User: How does this nanobody sit on its target, a pathogenicity island protein from Bacillales?

Target: MQETHYEFNIDDELRKLGLLVGISEEIYYCSISRISTLYLENFGTKWVAWRETYDLQNNKRVSYRTIADGSFELVAARTKNYLNYIKRKQGIK

Starting design: DVQLVESGGGLVQPGGSLRLSCAASGFTSRRYTMGWFRQAPGKEREFIGAIKVAVGIIYYAVSEKGRFTISRDNSKNTLYLQMNSLRPEDTAVYYCAASERRYFPLNDEGNYGYWGQGTLVTVSS

Co-folded model of the target and the binder:
């Protein structure tokens, strides 16, 4: 029975972007600075990418910012663009 | 049903060390956050730090000066708080808390839906 025959592997696709697997097909992440982490998560009906920044100047909160939400393809593409933007700002090409 | 049980509190001399444990049960996935809070007599509850269980990333309150370390044993679903160089002002009831919310200010106790009973730590000579 070939019910496990897959041509597409979400974990591998997101690893190509530099993301680590938290929970296969559900949660992916990477550090983007000493105080910020990017997350990409499957919400069932959509994917969401966001970043968290621990507010070192105000220890009462963590800042959250949505990078993209929508289909897997949209969110993966926007995350790739965002990570490339971050690399340029940090002088990494 | 979700249950959090703290242990390891007690009396300790200034300069001493203590390790608190929080055993978690009843969660159906690793999609939750666990955190440590404390409340000294007459004071508001204070955030110490938290771990996002699915990814293992740990966040500490900025006021934390590096004397406390959070860790987790995933095989036992147990969160630890290692406390070193204890001072009398560390005397408090220490609470374990958890949240299944996906993203929220980790230091906001109102977002934690599950709480343990608390364990008393007394630092005194």

Advisor: All structures and outcomes here come from a structural model, so they are plausible predictions that no measurement has confirmed. Numbering is sequential along each chain, with no antibody scheme.

All three binding loops meet a surface made mostly of strands. In CDR1, Arg31 forms salt bridges with target Glu26 and Glu41. In CDR2, Val55 and Ile57 rest against target Tyr29 and Tyr39, while Lys52 and Tyr59 engage target Glu52. In CDR3, Arg102 pairs with target Glu41, and Tyr103 lies against target Phe43, Trp50 and Tyr64.

User: What does V55I+Y103W+N107R do?

Advisor: Predicted affinity falls, so the starting design remains the current lead. All three side chains grow, including Asn107, which hydrogen-bonds to the backbone of target Asn59 and Lys60. Crowding is possible, but this candidate cannot be placed reliably, and no single mutation can be blamed.

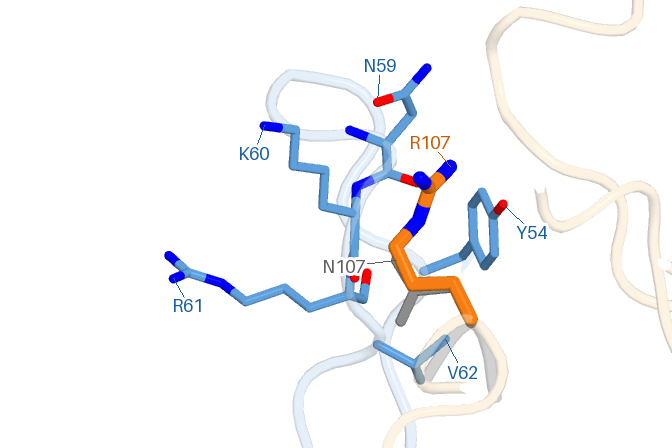
N107R overlaid on the earlier pose near target Asn59 and Lys60, with the old side chain gray, the new one orange and target residues blue. Dashes in these pictures mark polar contacts in a single prediction; some don't hold up in repeat predictions, and the text doesn't count them.

User: What about P105E?

Advisor: It is predicted to improve binding and joins the current lead. Pro105 in CDR3 only grazes target Val62 and Tyr64, whereas glutamate lies against target Arg61 and forms a salt bridge with it. That charge pairing may explain the gain, as may freeing the backbone from proline's ring.

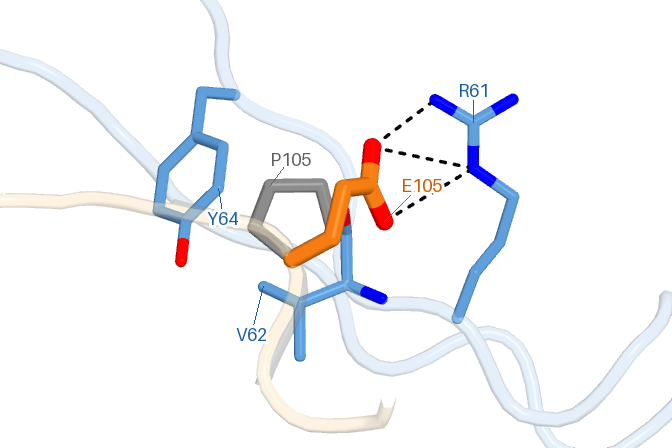
P105E beside target Arg61, Val62 and Tyr64.

User: How does R31Y fare?

Advisor: Predicted affinity falls sharply, and Arg31 stays. The arginine touches target Ile27 and bridges Glu26 and Glu41. The tyrosine candidate has no dependable pose, but a neutral ring cannot form those salt bridges, which probably accounts for the loss.

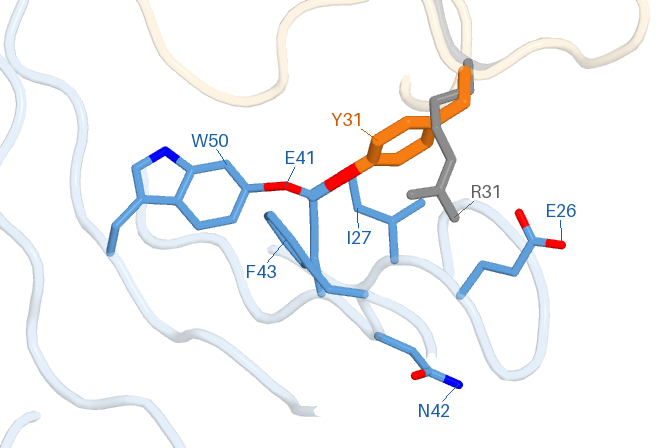
R31Y near target Glu26, Ile27 and Glu41.

User: And Y103H?

Advisor: Predicted affinity is about the same, so the current lead keeps tyrosine. Histidine gives up target Phe43 but still meets Trp50 and Tyr64, adding a hydrogen bond to Trp50. The new bond may offset the smaller ring's reduced coverage.

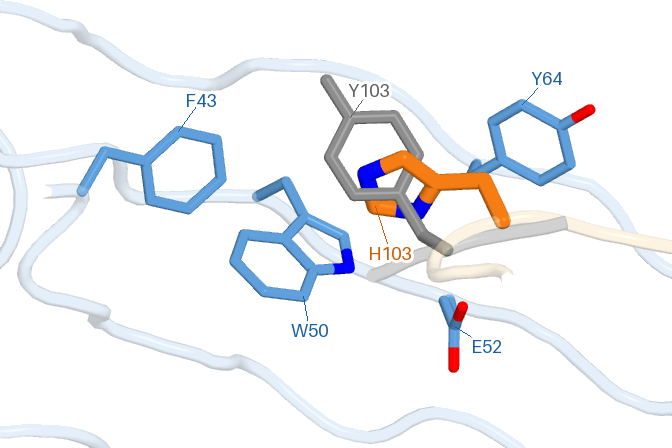
Y103H among target Phe43, Trp50 and Tyr64.

User: What happens with R102K+F104Y+E105R?

Advisor: This candidate is expected to reduce affinity greatly and is set aside. In the current lead, Arg102 pairs with target Glu41, Phe104's backbone bonds to target Tyr64, and Glu105 pairs with target Arg61. Reversing the charge at 105 could repel Arg61, but the three mutations come together and their placement is uncertain.

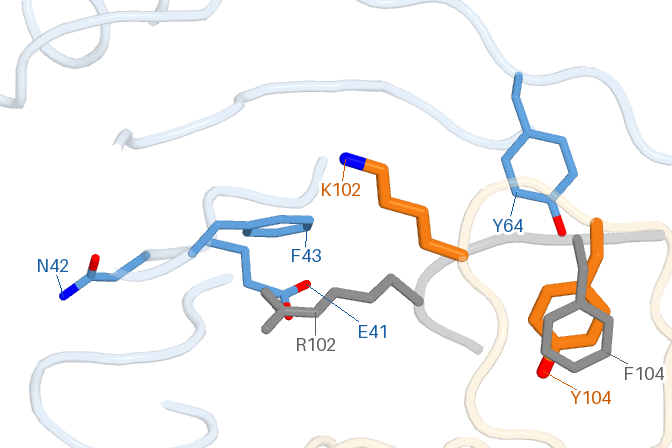
R102K+F104Y near target Glu41, Phe43 and Tyr64.

User: What does R102Y do alone?

Advisor: It is predicted to impair binding and is not kept. Arg102 has a salt bridge to target Glu41, a hydrogen bond to the Asn42 backbone and contact with Phe43. Tyrosine trades these for contact with target Ile27, apparently too little compensation.

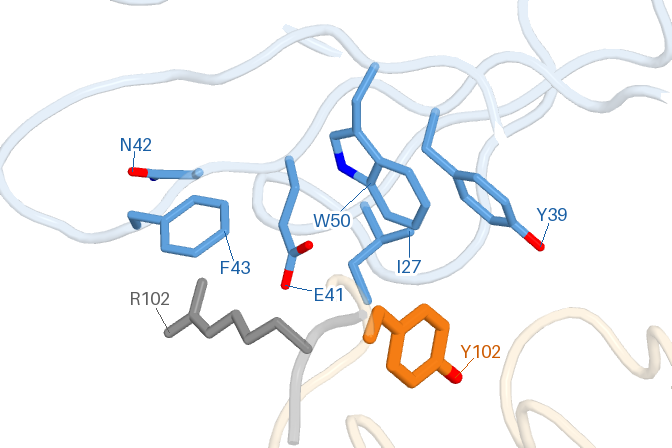
R102Y with target Ile27, Glu41, Asn42 and Phe43.

User: And Y103R?

Advisor: Predicted affinity rises, and Arg103 joins Glu105 in the current lead. Arginine leaves target Phe43, stays against Trp50 and Tyr64, and gains a hydrogen bond to Thr66. Its long chain and flat, charged tip suit aromatic neighbors. This may outweigh the loss of binder Tyr59's bond to target Tyr39 and binder Arg102's looser fit against target Glu41.

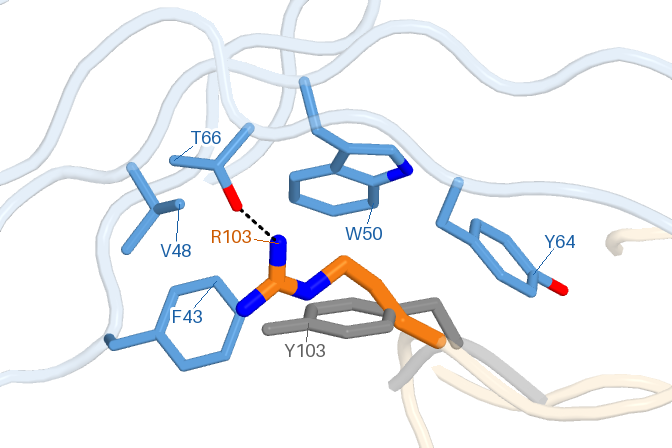
Y103R beside target Phe43, Trp50, Tyr64 and Thr66.

User: What is the effect of R102E?

Advisor: It is expected to reduce affinity, so Arg102 stays. The salt bridge to target Glu41 gives way to two negative charges close together. Their repulsion is the likely cause, though contacts also shift elsewhere, with binder Val55 gaining target Ile27 as binder Arg31 loses it.

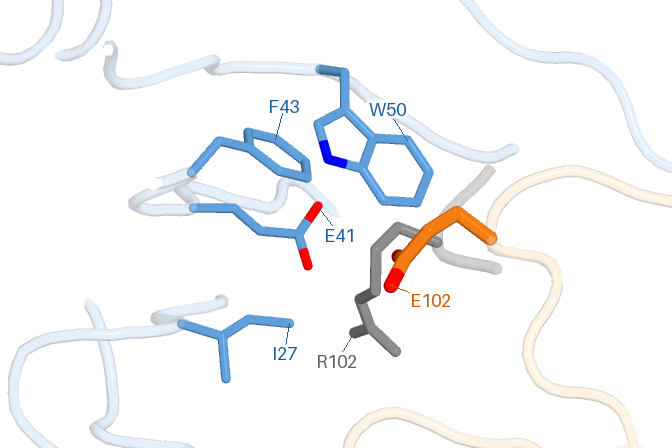
R102E near target Glu41 and Phe43.

User: How about R102F+R103S+E105P?

Advisor: Predicted affinity falls, leaving the current lead unchanged. Phe102 gives up a salt bridge but reaches target Ile27, Tyr39, Glu41 and Trp50. Ser103 keeps target Trp50 while losing Tyr64 and Thr66, and Pro105 loses the pairing with target Arg61. The losses may outweigh anything the ring offers, but the effects cannot be separated.

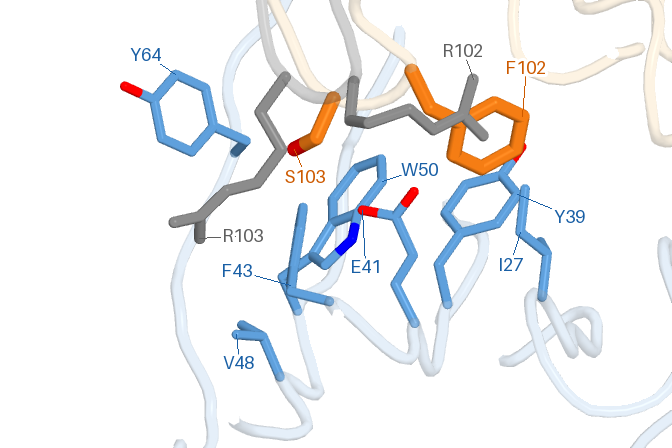
R102F+R103S among target Ile27, Tyr39, Glu41, Trp50 and Tyr64.

User: What does V55I do by itself?

Advisor: It is predicted to impair binding severely, and valine is retained. Both side chains touch target Tyr29 and Tyr39, so the local contacts do not explain the drop. Elsewhere, binder Arg31 loses its salt bridge to target Glu41 and its bond to the Asn42 backbone. The extra carbon may nudge the nanobody enough to disturb CDR1.

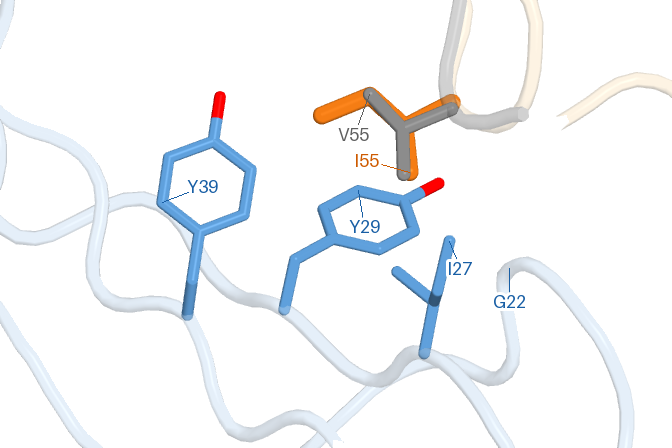
V55I beside target Tyr29 and Tyr39.

User: And I57M+R102F+L106V?

Advisor: This combination is expected to enhance affinity, and all three mutations enter the current lead. Phe102 exchanges arginine's salt bridge for broad contact with target Ile27, Tyr39, Glu41 and Trp50. Met57 keeps target Thr37 but leaves Tyr29, and Val106 leaves target Val62 and only brushes Tyr64. Binder Glu105 also stops resting against target Arg61. The ring's fit in a largely hydrophobic patch is a plausible explanation, although it is not tested alone.

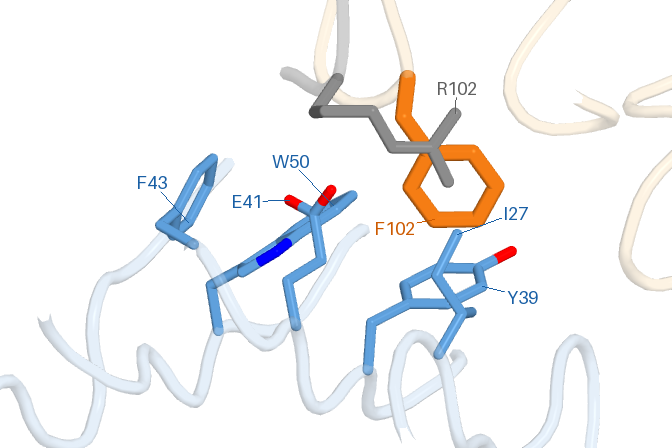
R102F with target Ile27, Tyr39, Glu41 and Trp50.

User: What does R103S do in this background?

Advisor: Predicted affinity falls steeply, so Arg103 remains. Serine touches target Trp50 and hydrogen-bonds to Glu41, but loses Tyr64 and Thr66. It seems too short to span this aromatic surface.

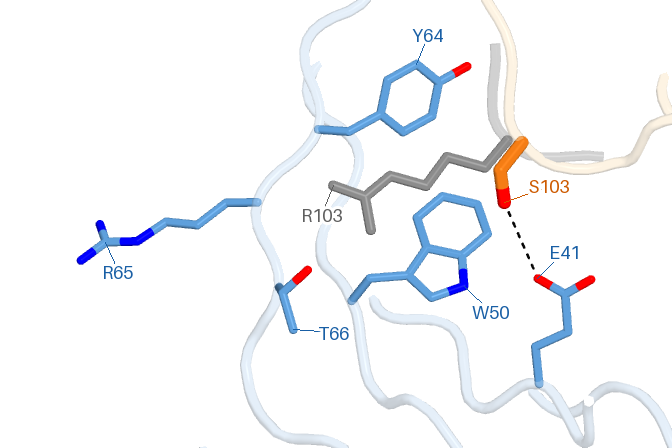
R103S near target Glu41, Trp50, Tyr64 and Thr66.

User: And R103M?

Advisor: It is predicted to impair binding, less than serine does, and is also dropped. Methionine preserves contact with target Trp50 and Tyr64 but lacks arginine's bond to Thr66. Reaching both rings may limit the damage.

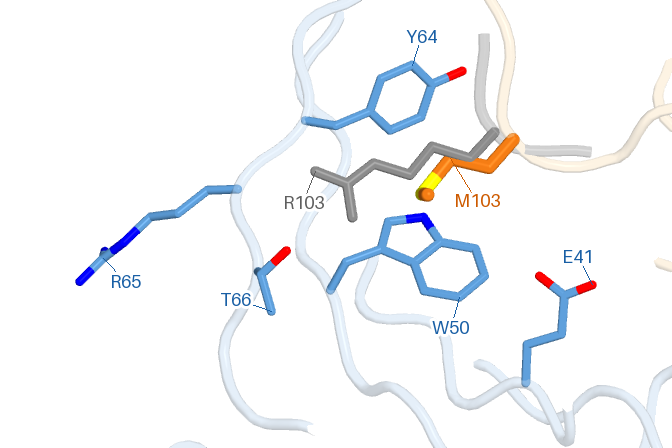
R103M beside target Trp50, Tyr64 and Thr66.

User: How does R103S+F104L+E105A compare?

Advisor: It is expected to reduce affinity greatly, and the current lead stands. Ser103 again loses target Tyr64 and Thr66. Leu104 lacks Phe104's backbone bond to target Tyr64, while Ala105 still touches target Val62. Serine alone causes a large predicted loss, so it could account for much of this one.

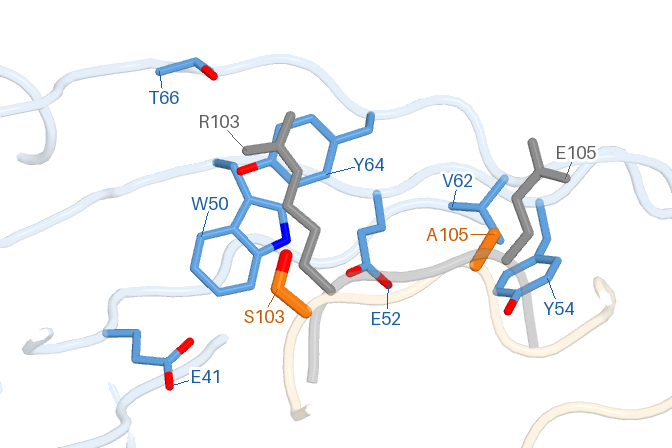
R103S+E105A near target Trp50, Val62, Tyr64 and Thr66.

User: What about R31K+I58V+Y59M?

Advisor: Predicted affinity falls, and none is carried forward. Lys31 keeps the salt bridges to target Glu26 and Glu41 but loses the bond to the Asn42 backbone. Met59 still meets target Tyr54 but has no hydroxyl to bond with Glu52. Binder position 58 makes no lasting contact either way. The missing hydrogen bonds are a reasonable, unproven explanation.

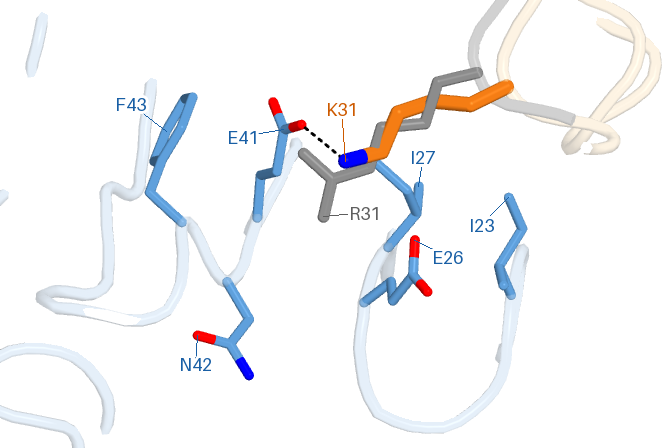
R31K with target Glu26, Glu41 and Asn42.

User: What happens with K52R?

Advisor: This mutation is predicted to impair binding, so lysine stays. Arginine maintains the salt bridge to target Glu52 and adds a hydrogen bond to Tyr64, but loses lysine's contact with Tyr39. Its bulkier tip may fit less well despite carrying the same charge.

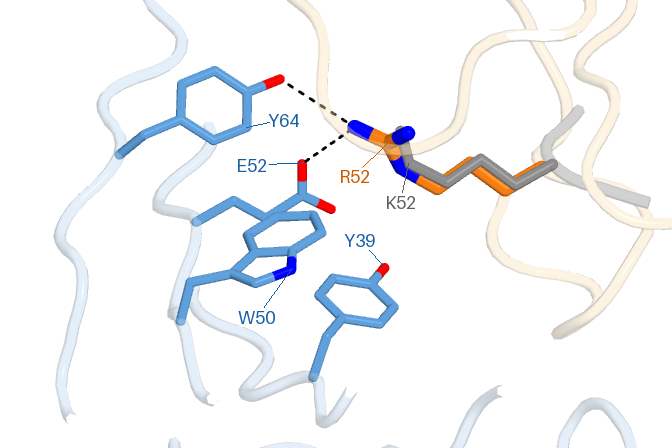
K52R among target Tyr39, Glu52 and Tyr64.

User: And E105S?

Advisor: Predicted affinity hardly moves, and the current lead keeps Glu105. In this background glutamate simply rests against target Val62, while serine skims Arg61, Val62 and Tyr64. With the earlier salt bridge already absent, there is probably little to lose.

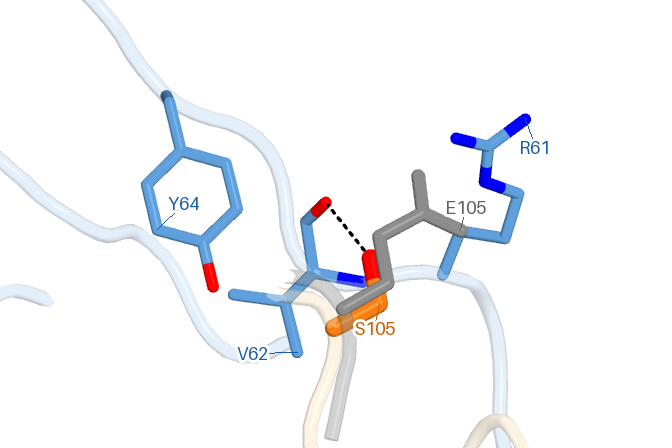
E105S beside target Arg61, Val62 and Tyr64.

User: What does R103I do?

Advisor: Expected affinity stays roughly level, and Arg103 is retained. Isoleucine loses the bond to target Thr66 but holds Trp50 and Tyr64 and adds Tyr39. Other contacts shift, including loss of the salt bridge between binder Lys52 and target Glu52. Wider hydrophobic contact may compensate, suggesting that position 103 does not strictly need a charge.

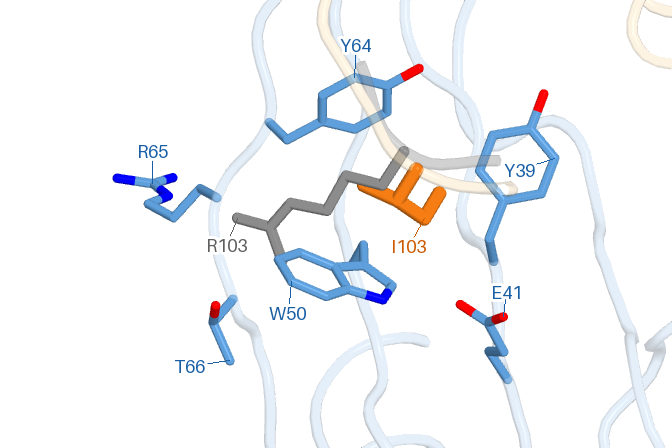
R103I near target Tyr39, Trp50, Tyr64 and Thr66.

User: Which design ranks highest overall?

Advisor: It is the candidate carrying I57M+R102F+Y103R+P105E+L106V. Its predicted binding is far better than the starting design's, with moderate confidence in the modelled interface.

Final design: DVQLVESGGGLVQPGGSLRLSCAASGFTSRRYTMGWFRQAPGKEREFIGAIKVAVGMIYYAVSEKGRFTISRDNSKNTLYLQMNSLRPEDTAVYYCAASERFRFEVNDEGNYGYWGQGTLVTVSS

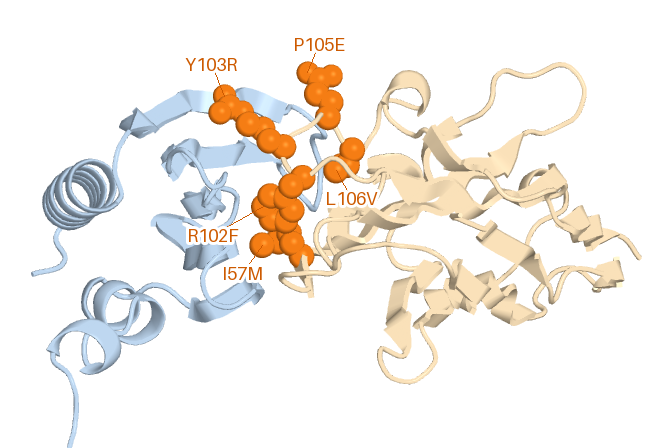
The whole final complex, with the target pale blue, the binder pale orange and side chains that differ from the start as orange spheres.

User: What does this target want from a binder?

Advisor: In CDR1, the predictions favor arginine at 31, facing target Glu26 and Glu41. In CDR2, they favor lysine at 52 for target Glu52 and a compact valine at 55 against target Tyr29 and Tyr39. Binder Tyr59's hydrogen bond to target Glu52 probably helps too.

In CDR3, they favor a side chain at 103 that spans target Trp50 and Tyr64 and reaches Thr66, as arginine does, or Tyr39, as isoleucine does. Phenylalanine at 102 appears to suit the neighboring hydrophobic patch, though its support comes only alongside Met57 and Val106. Glutamate at 105 seems useful when it reaches target Arg61, and serine does about as well when it does not.

The predictions argue against tyrosine at 31, glutamate or tyrosine at 102, and serine or methionine at 103. They also disfavor even conservative enlargements at 52 and 55, where shape appears to matter along with charge and hydrophobicity.